# Fitting a minibinder to a mixed surface on RdgC

This site on the recombination-associated protein RdgC of *Bilophila wadsworthia* mixes strands bearing aliphatic and aromatic side chains with loops rich in serine and arginine. A binder must cover the greasy parts while replacing the hydrogen bonds that polar groups lose when water leaves. Every structure and outcome here is computed, and none comes from a binding measurement.

Target sequence: MSLMKSSISLTIYRLEPSTLANVTGDAIRRFAFRSIDNTPDEKGYGFVPEDDMFADLETSILERGRYMSFGFRIDTRKVPSAILKKHLAEMTRDELQRQGKTFLSKSRKKELKDLCKSRRLSKTEPRPSMTGIAVDTSNGLVYVASTSKSTLELFENYAKTAFGGEMERMYPSTLSASDS

Starting 66-residue minibinder: MRKYKEHFVDYNGIRYRIRVYYDDDDDDDLSNVTYHVPPEAPIDPEADAGSVDVFDILDVVDKFLN

The predicted pose of the binder on its target:
Amino acid sequence: MSLMKSSISLTIYRLEPSTLANVTGDAIRRFAFRSIDNTPDEKGYGFVPEDDMFADLETSILERGRYMSFGFRIDTRKVPSAILKKHLAEMTRDELQRQGKTFLSKSRKKELKDLCKSRRLSKTEPRPSMTGIAVDTSNGLVYVASTSKSTLELFENYAKTAFGGEMERMYPSTLSASDS
Amino acid sequence: MRKYKEHFVDYNGIRYRIRVYYDDDDDDDLSNVTYHVPPEAPIDPEADAGSVDVFDILDVVDKFLN
Repeated sequence: MSLMKSSISLTIYRLEPSTLANVTGDAIRRFAFRSIDNTPDEKGYGFVPEDDMFADLETSILERGRYMSFGFRIDTRKVPSAILKKHLAEMTRDELQRQGKTFLSKSRKKELKDLCKSRRLSKTEPRPSMTGIAVDTSNGLVYVASTSKSTLELFENYAKTAFGGEMERMYPSTLSASDS
Repeated sequence: MRKYKEHFVDYNGIRYRIRVYYDDDDDDDLSNVTYHVPPEAPIDPEADAGSVDVFDILDVVDKFLN
């Protein structure tokens, strides 16, 4: 049976040779994903093994021929507004009853709202996602399996820090001759 | 609105289609250039398309870029 697999969408960058020299297993492992569990953070990101975003980078083989292959994991969590409203209303009612009051000061309202959001975030399971990354170590091309603007912006900034340099978007020469 | 141009690359008995997307915003440059490689049926029935992995696709794109 002959099976053509699913399509791939790519964004491609080029690294200067000095930056490419920094794309090492040690650099990738130094910038490994760390969980946002036990934090109030809405988002966390970092590098993971390409074939298993839950595995440990320390024991993973990243070299694949001339490619350095890894993943860029993003964990996100968000508290639905209806849930926040419900819990805030409960906290407000309890606060008013405890103090024998009929309204809260402006500053206390803000305090409860911030506390409510933080509490609910820490109880919300993050949703993981992973984007495949391949760096061609022979020519410095960086293949990113995403076209998401938010994902690409996060990756660009993270990779700049991890590898010590900017990445430039790669153009095919055939586009330079064309128009609309 | 996003425009694209189509290109074809023959690699290991398979013809791949590459769509190069770019923004149609008038202004300065070809920002947001992205590449889409849809699946293709094998051209050669003896070619084993089931053994094509992501790194073969990257080689196709590399051939296109150079």

Each mutant is made from, and compared with, the best design so far. Residues belong to the binder unless marked as the target's.

## 1. L58M+F64V

In the binder's helix, L58 rests against target Y67 and Y143, and F64 against target P172. The calculation disfavors this mutant. M58 also reaches target A134 and V64 still meets the proline, but D62 loses its salt bridge to target R66. Either a more flexible chain at 58 or a smaller one at 64 may be responsible.

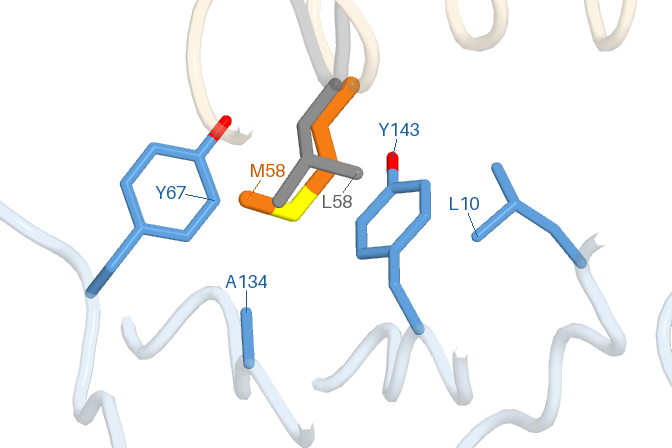
L58M (old side chain gray, new orange) among target L10, Y67, A134 and Y143 (blue). In every panel, a dashed line is a polar contact in that particular model; some don't hold up in repeat predictions, and the text doesn't count them.

## 2. L30V+L58M

Loop residue L30 touches target Y171 and L175, while L58 meets target Y67 and Y143. The pair is disfavored. M58 adds contact with target A134, but the shorter V30 no longer reaches target L175. Looser packing there may outweigh the gain.

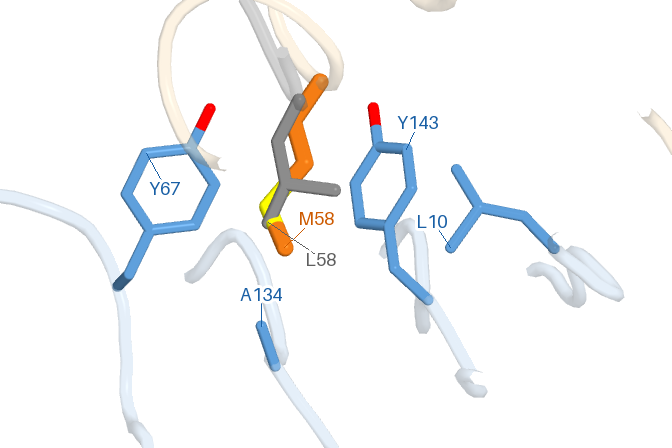
L58M beside target L10, Y67, A134 and Y143.

## 3. K3Q+L58I

K3, in the first strand, has no steady partner; L58 lies against target Y67 and Y143. This change is disfavored by the calculation. I58 keeps both tyrosines, yet backbone hydrogen bonds to target R169 and Y171 disappear elsewhere. Isoleucine branches near the backbone and may seat the helix differently.

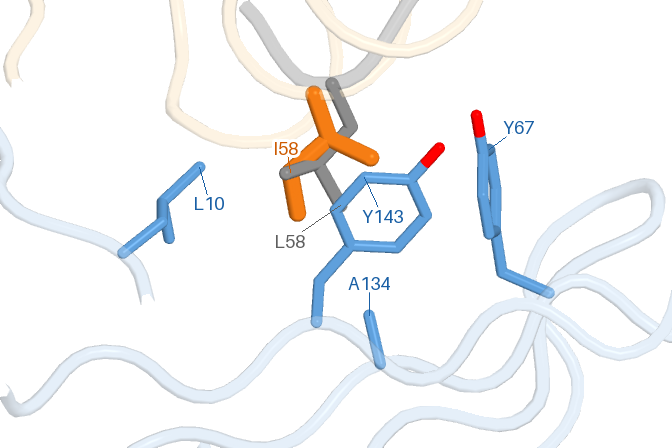
L58I with target L10, Y67, A134 and Y143.

## 4. G50A+V61A

Loop residue G50 grazes target L3, and helical V61 leans on target Y143. The calculation strongly disfavors the combination. A50 only brushes target M4, and A61 scarcely reaches the tyrosine. The loop may need glycine's backbone freedom, although the two effects are not separated.

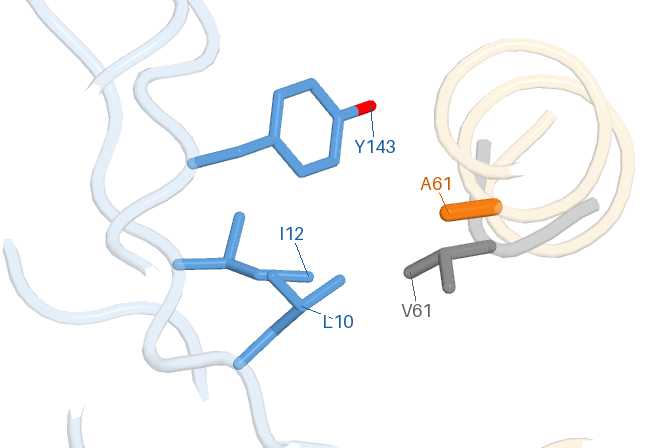
V61A near target L10, I12 and Y143.

## 5. A41E+L58S

A41, in the third strand, skims target M4, while L58 covers target Y67 and Y143. The mutant is strongly disfavored. It cannot be placed reliably on the target, so its contacts are unknown. Small, polar serine probably leaves the aromatic patch uncovered, and the new charge may also hurt.

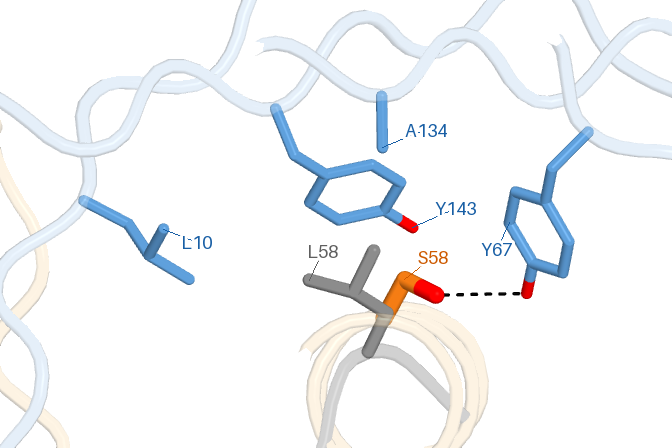
L58S and target L10, Y67, A134 and Y143.

## 6. H36E+D62S

Strand residue H36 hydrogen-bonds to target S9. Helical D62 bonds with target R66 and N139 but sits near the like-charged target D136. The calculation is essentially indifferent, so the starting design stays. E36 bonds to target S7, and S62 makes only glancing contacts. Relief from repulsion may offset the lost salt bridge.

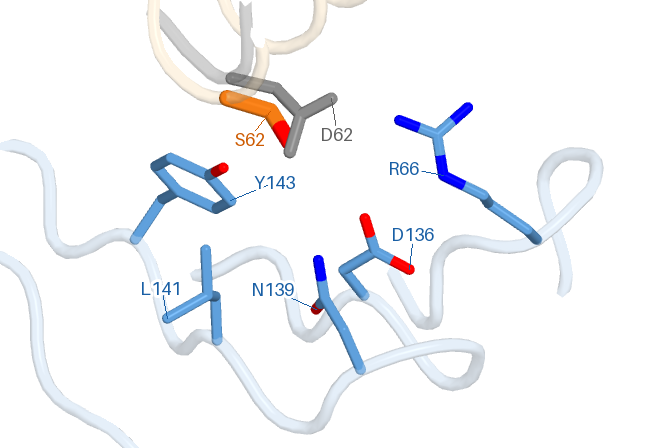
D62S amid target R66, D136, N139, L141 and Y143.

## 7. D53Y+D62L

Loop residue D53 forms a salt bridge with target R64, as D62 does with target R66. Replacing both is disfavored. Y53 settles against target L3, and L62 against target N139. This packing apparently cannot repay the loss of two charge pairs.

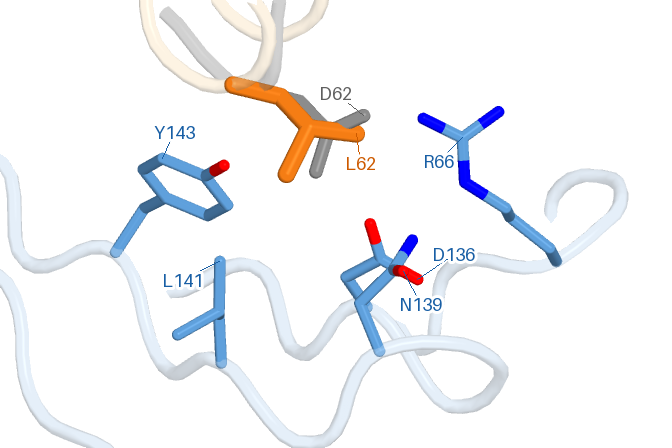
D62L with target R66, D136, N139, L141 and Y143.

## 8. K3E+A49G

K3 makes no lasting target contact, whereas loop residue A49 touches target M4. The calculation disfavors this mutant heavily, and no trustworthy arrangement of the complex emerges. Glycine may loosen the loop, or the charge reversal may unsettle the binder, but there are no contacts to judge by.

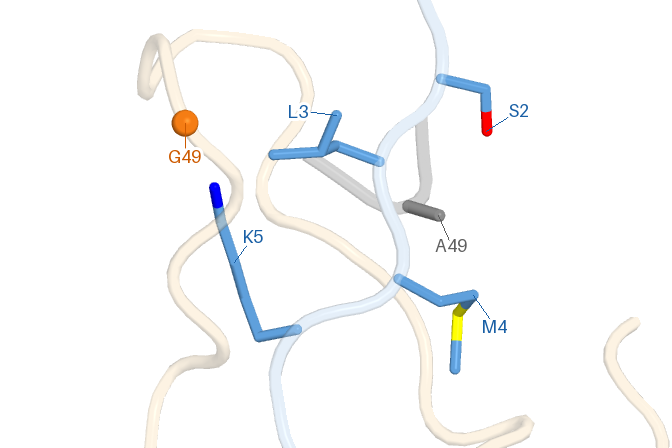
A49G, with the mutant laid onto the earlier design's pose, near target S2, L3, M4 and K5.

## 9. Y35F+D59E

Strand residue Y35 pairs its backbone with target L10, contacts target L10, I12 and P172, and hydrogen-bonds to the backbone of target M170. Helical D59 bonds with target R66 and Y67. Together the substitutions are disfavored. E59 keeps both partners, but the binder shifts and F35 merely brushes target I8 and L10. The missing hydroxyl is the likelier cause.

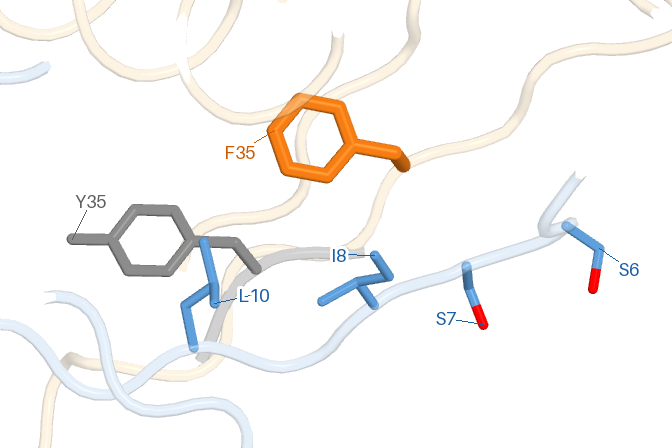
Y35F, with the old binder laid onto the new pose, near target S6, S7, I8 and L10.

## 10. P38A+A49V

P38, in the third strand, lightly touches target S7, and A49 rests on target M4. The calculation strongly favors this mutant, which becomes the best design so far. A38 sits against target S7, while V49 only grazes target L3. These small contact changes do not explain so large a gain. Removing proline may let the strand adopt a more regular shape, but neither substitution is tested alone.

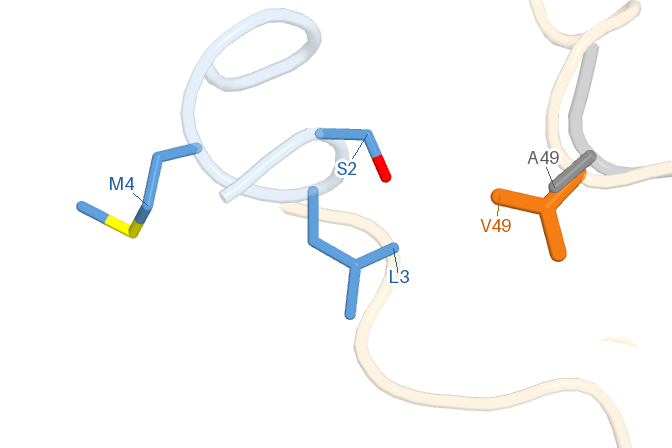
A49V beside target S2, L3 and M4.

## 11. V33M+F55Q

Loop residue V33 contacts target Y171 and L175; helical F55 spans target R64, Y67 and S69. The result is disfavored. M33 adds target P172, but K5, Y22 and L30 all lose target L175. Q55 bonds to the backbone of target R64 and gives up target S69. Crowding at 33 or lost aromatic surface at 55 could explain the decline.

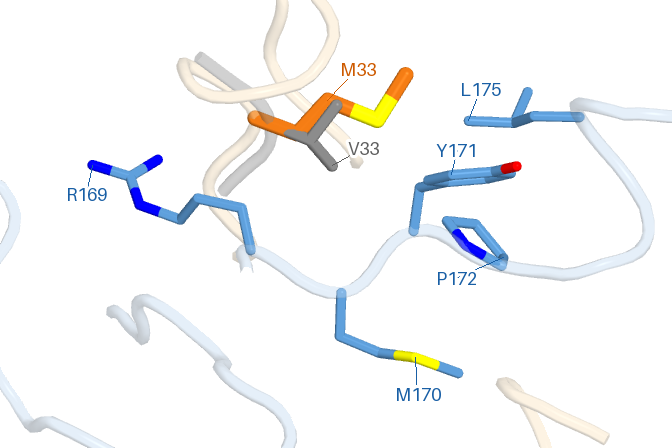
V33M among target R169, M170, Y171, P172 and L175.

## 12. H36N+V61A

H36 now bonds to target S7, and V61 contacts target Y143. The calculation has no real preference, and neither substitution is kept. N36 bonds to target S7 and S9, while A61 still meets the tyrosine. Tolerance of alanine here hints that G50A drove the loss in mutant 4, though the backgrounds differ.

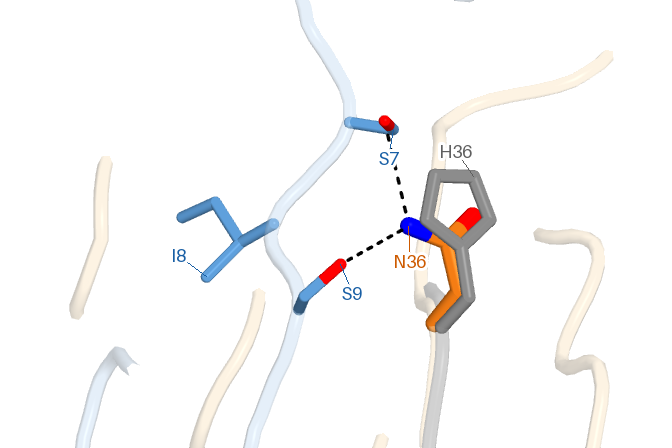
H36N alongside target S7, I8 and S9.

## 13. I57M+F64W

On the helix, I57 touches target I8 and F64 touches target P172. This pair is favored by the calculation and carried forward. M57 reaches both target S7 and I8, and W64 keeps the proline contact. Elsewhere, V37 gains packing against target I8, and V52 pairs its backbone with target K5. A longer, flexible chain and a broader ring may fill the interface better, though their shares are unknown.

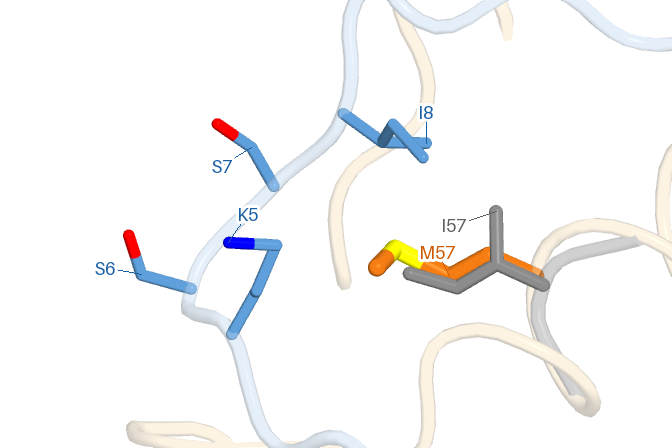
I57M beside target K5, S6, S7 and I8.

## 14. A38S+L65A

A38 lies against target S7; L65, near the helix end, meets target M170 and P172. The mutant is neither favored nor disfavored, and is not adopted. S38 keeps its contact, A65 has no steady partner, and N32 gains a hydrogen bond to target R169. The leucine's packing seems dispensable, or is compensated.

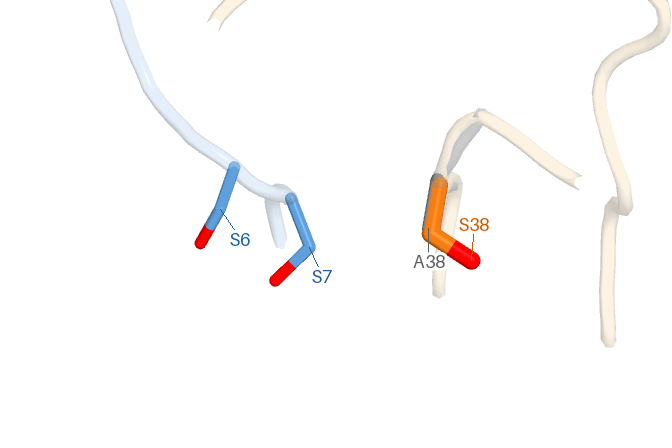
A38S next to target S6 and S7.

## 15. L58E+D62W

L58 now nestles among target L10, Y67 and Y143, while D62 bonds with target R66 and N139. The calculation disfavors the exchange. E58 keeps the tyrosines but loses target L10, and W62 trades the polar bonds for contact with target L141. Putting a carboxylate in a largely nonpolar patch is probably costly.

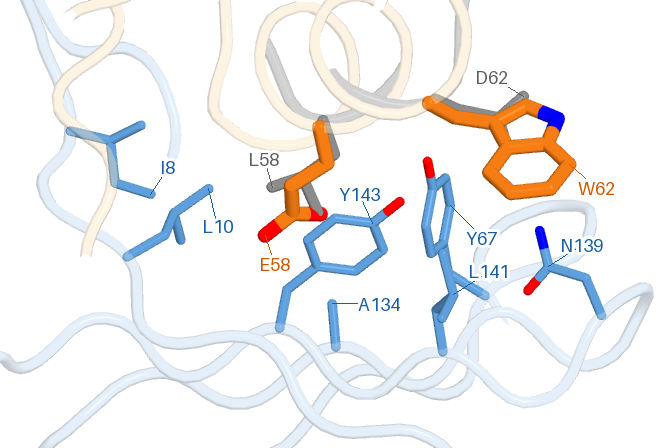
L58E+D62W with target I8, L10, Y67, A134, N139, L141 and Y143.

## 16. S31I+S51E

Both serines lie in loops: S31 bonds through its backbone to target R169 and Y171, and S51 skims target M4 and K5. Their replacement is disfavored. I31 loses those bonds, E51 finds no steady partner, and V52 and V54 lose backbone pairing with target K5 and L3. Small residues may help these loops hold their bonding shapes.

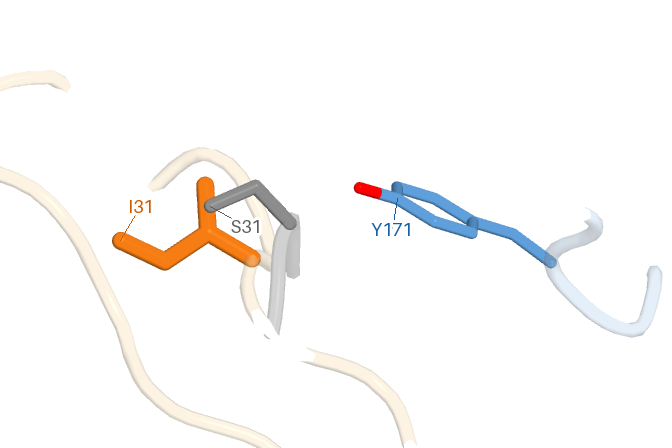
S31I near target Y171.

## 17. Y35F+V37L

Y35 and V37 pair with the backbone of target L10 and I8, respectively, and Y35 also bonds to target M170. The calculation disfavors this mutant. Both new residues keep their pairing and packing, but the bond to target M170 vanishes, as does backbone pairing with target L3 and K5. Like mutant 9, this suggests that the hydroxyl matters, although V37L may contribute.

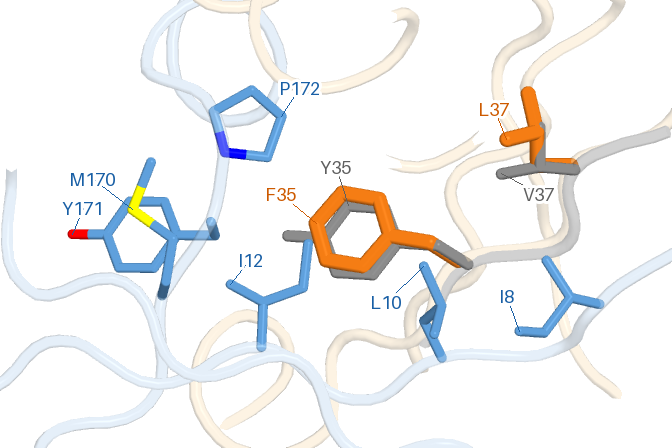
Y35F+V37L among target I8, L10, I12, M170, Y171 and P172.

## 18. V33Y+T34L

V33 contacts target Y171 and L175 and bonds through its backbone to target R169. T34, which starts the third strand, touches target T147. The pair is disfavored by a wide margin. Y33 retains only target Y171, L34 keeps its contact, and backbone pairing with target L3 and K5 is lost. The added bulk may lever the binder out of position.

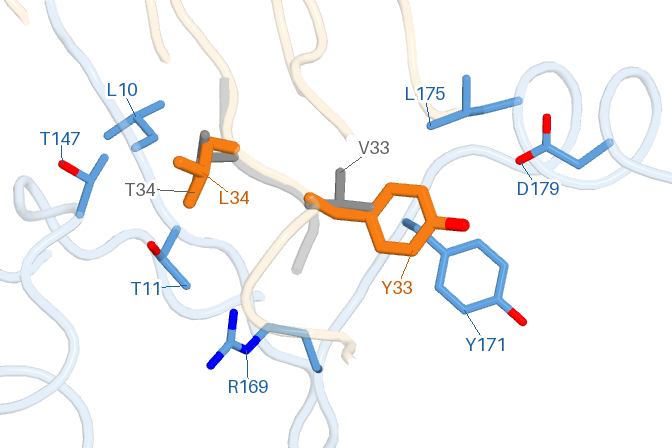
V33Y+T34L with target L10, T11, T147, R169, Y171, L175 and D179.

## What the predictions favor

The best design overall is mutant 13, which carries P38A+A49V+I57M+F64W. The calculation strongly favors it over the start, and its interface is predicted with confidence.

Final sequence: MRKYKEHFVDYNGIRYRIRVYYDDDDDDDLSNVTYHVAPEAPIDPEADVGSVDVFDMLDVVDKWLN

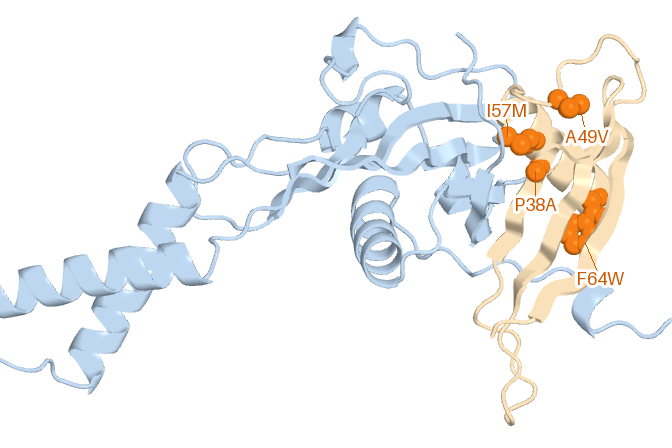
The final complex, with the target pale blue, the binder pale orange and the side chains of P38A+A49V+I57M+F64W as orange spheres.

The predictions favor a binder that pairs its backbone with the target's N-terminal stretch: Y35 and V37 with target L10 and I8, and V52 and V54 with target K5 and L3. Tyrosine suits position 35, apparently because it both packs and hydrogen-bonds. Alanine at 38 is favored together with valine at 49.

Along the helix, the preferred face is nonpolar: F55 and L58 at the target's tyrosine patch, and the jointly introduced M57 and W64 at target I8 and P172. Acidic D59 and D62 meet target R66, while L30 and compact V33 cover target L175. Positions 36, 38, 61, 62 and 65 tolerate some changes, at least in the pairs tried.

The changes to avoid, each inferred from double substitutions, are replacing L58, removing the Y35 hydroxyl, enlarging residue 33, putting large hydrophobic groups at 62, introducing glycine at 49, and adding bulk to loop residues S31, G50 and S51.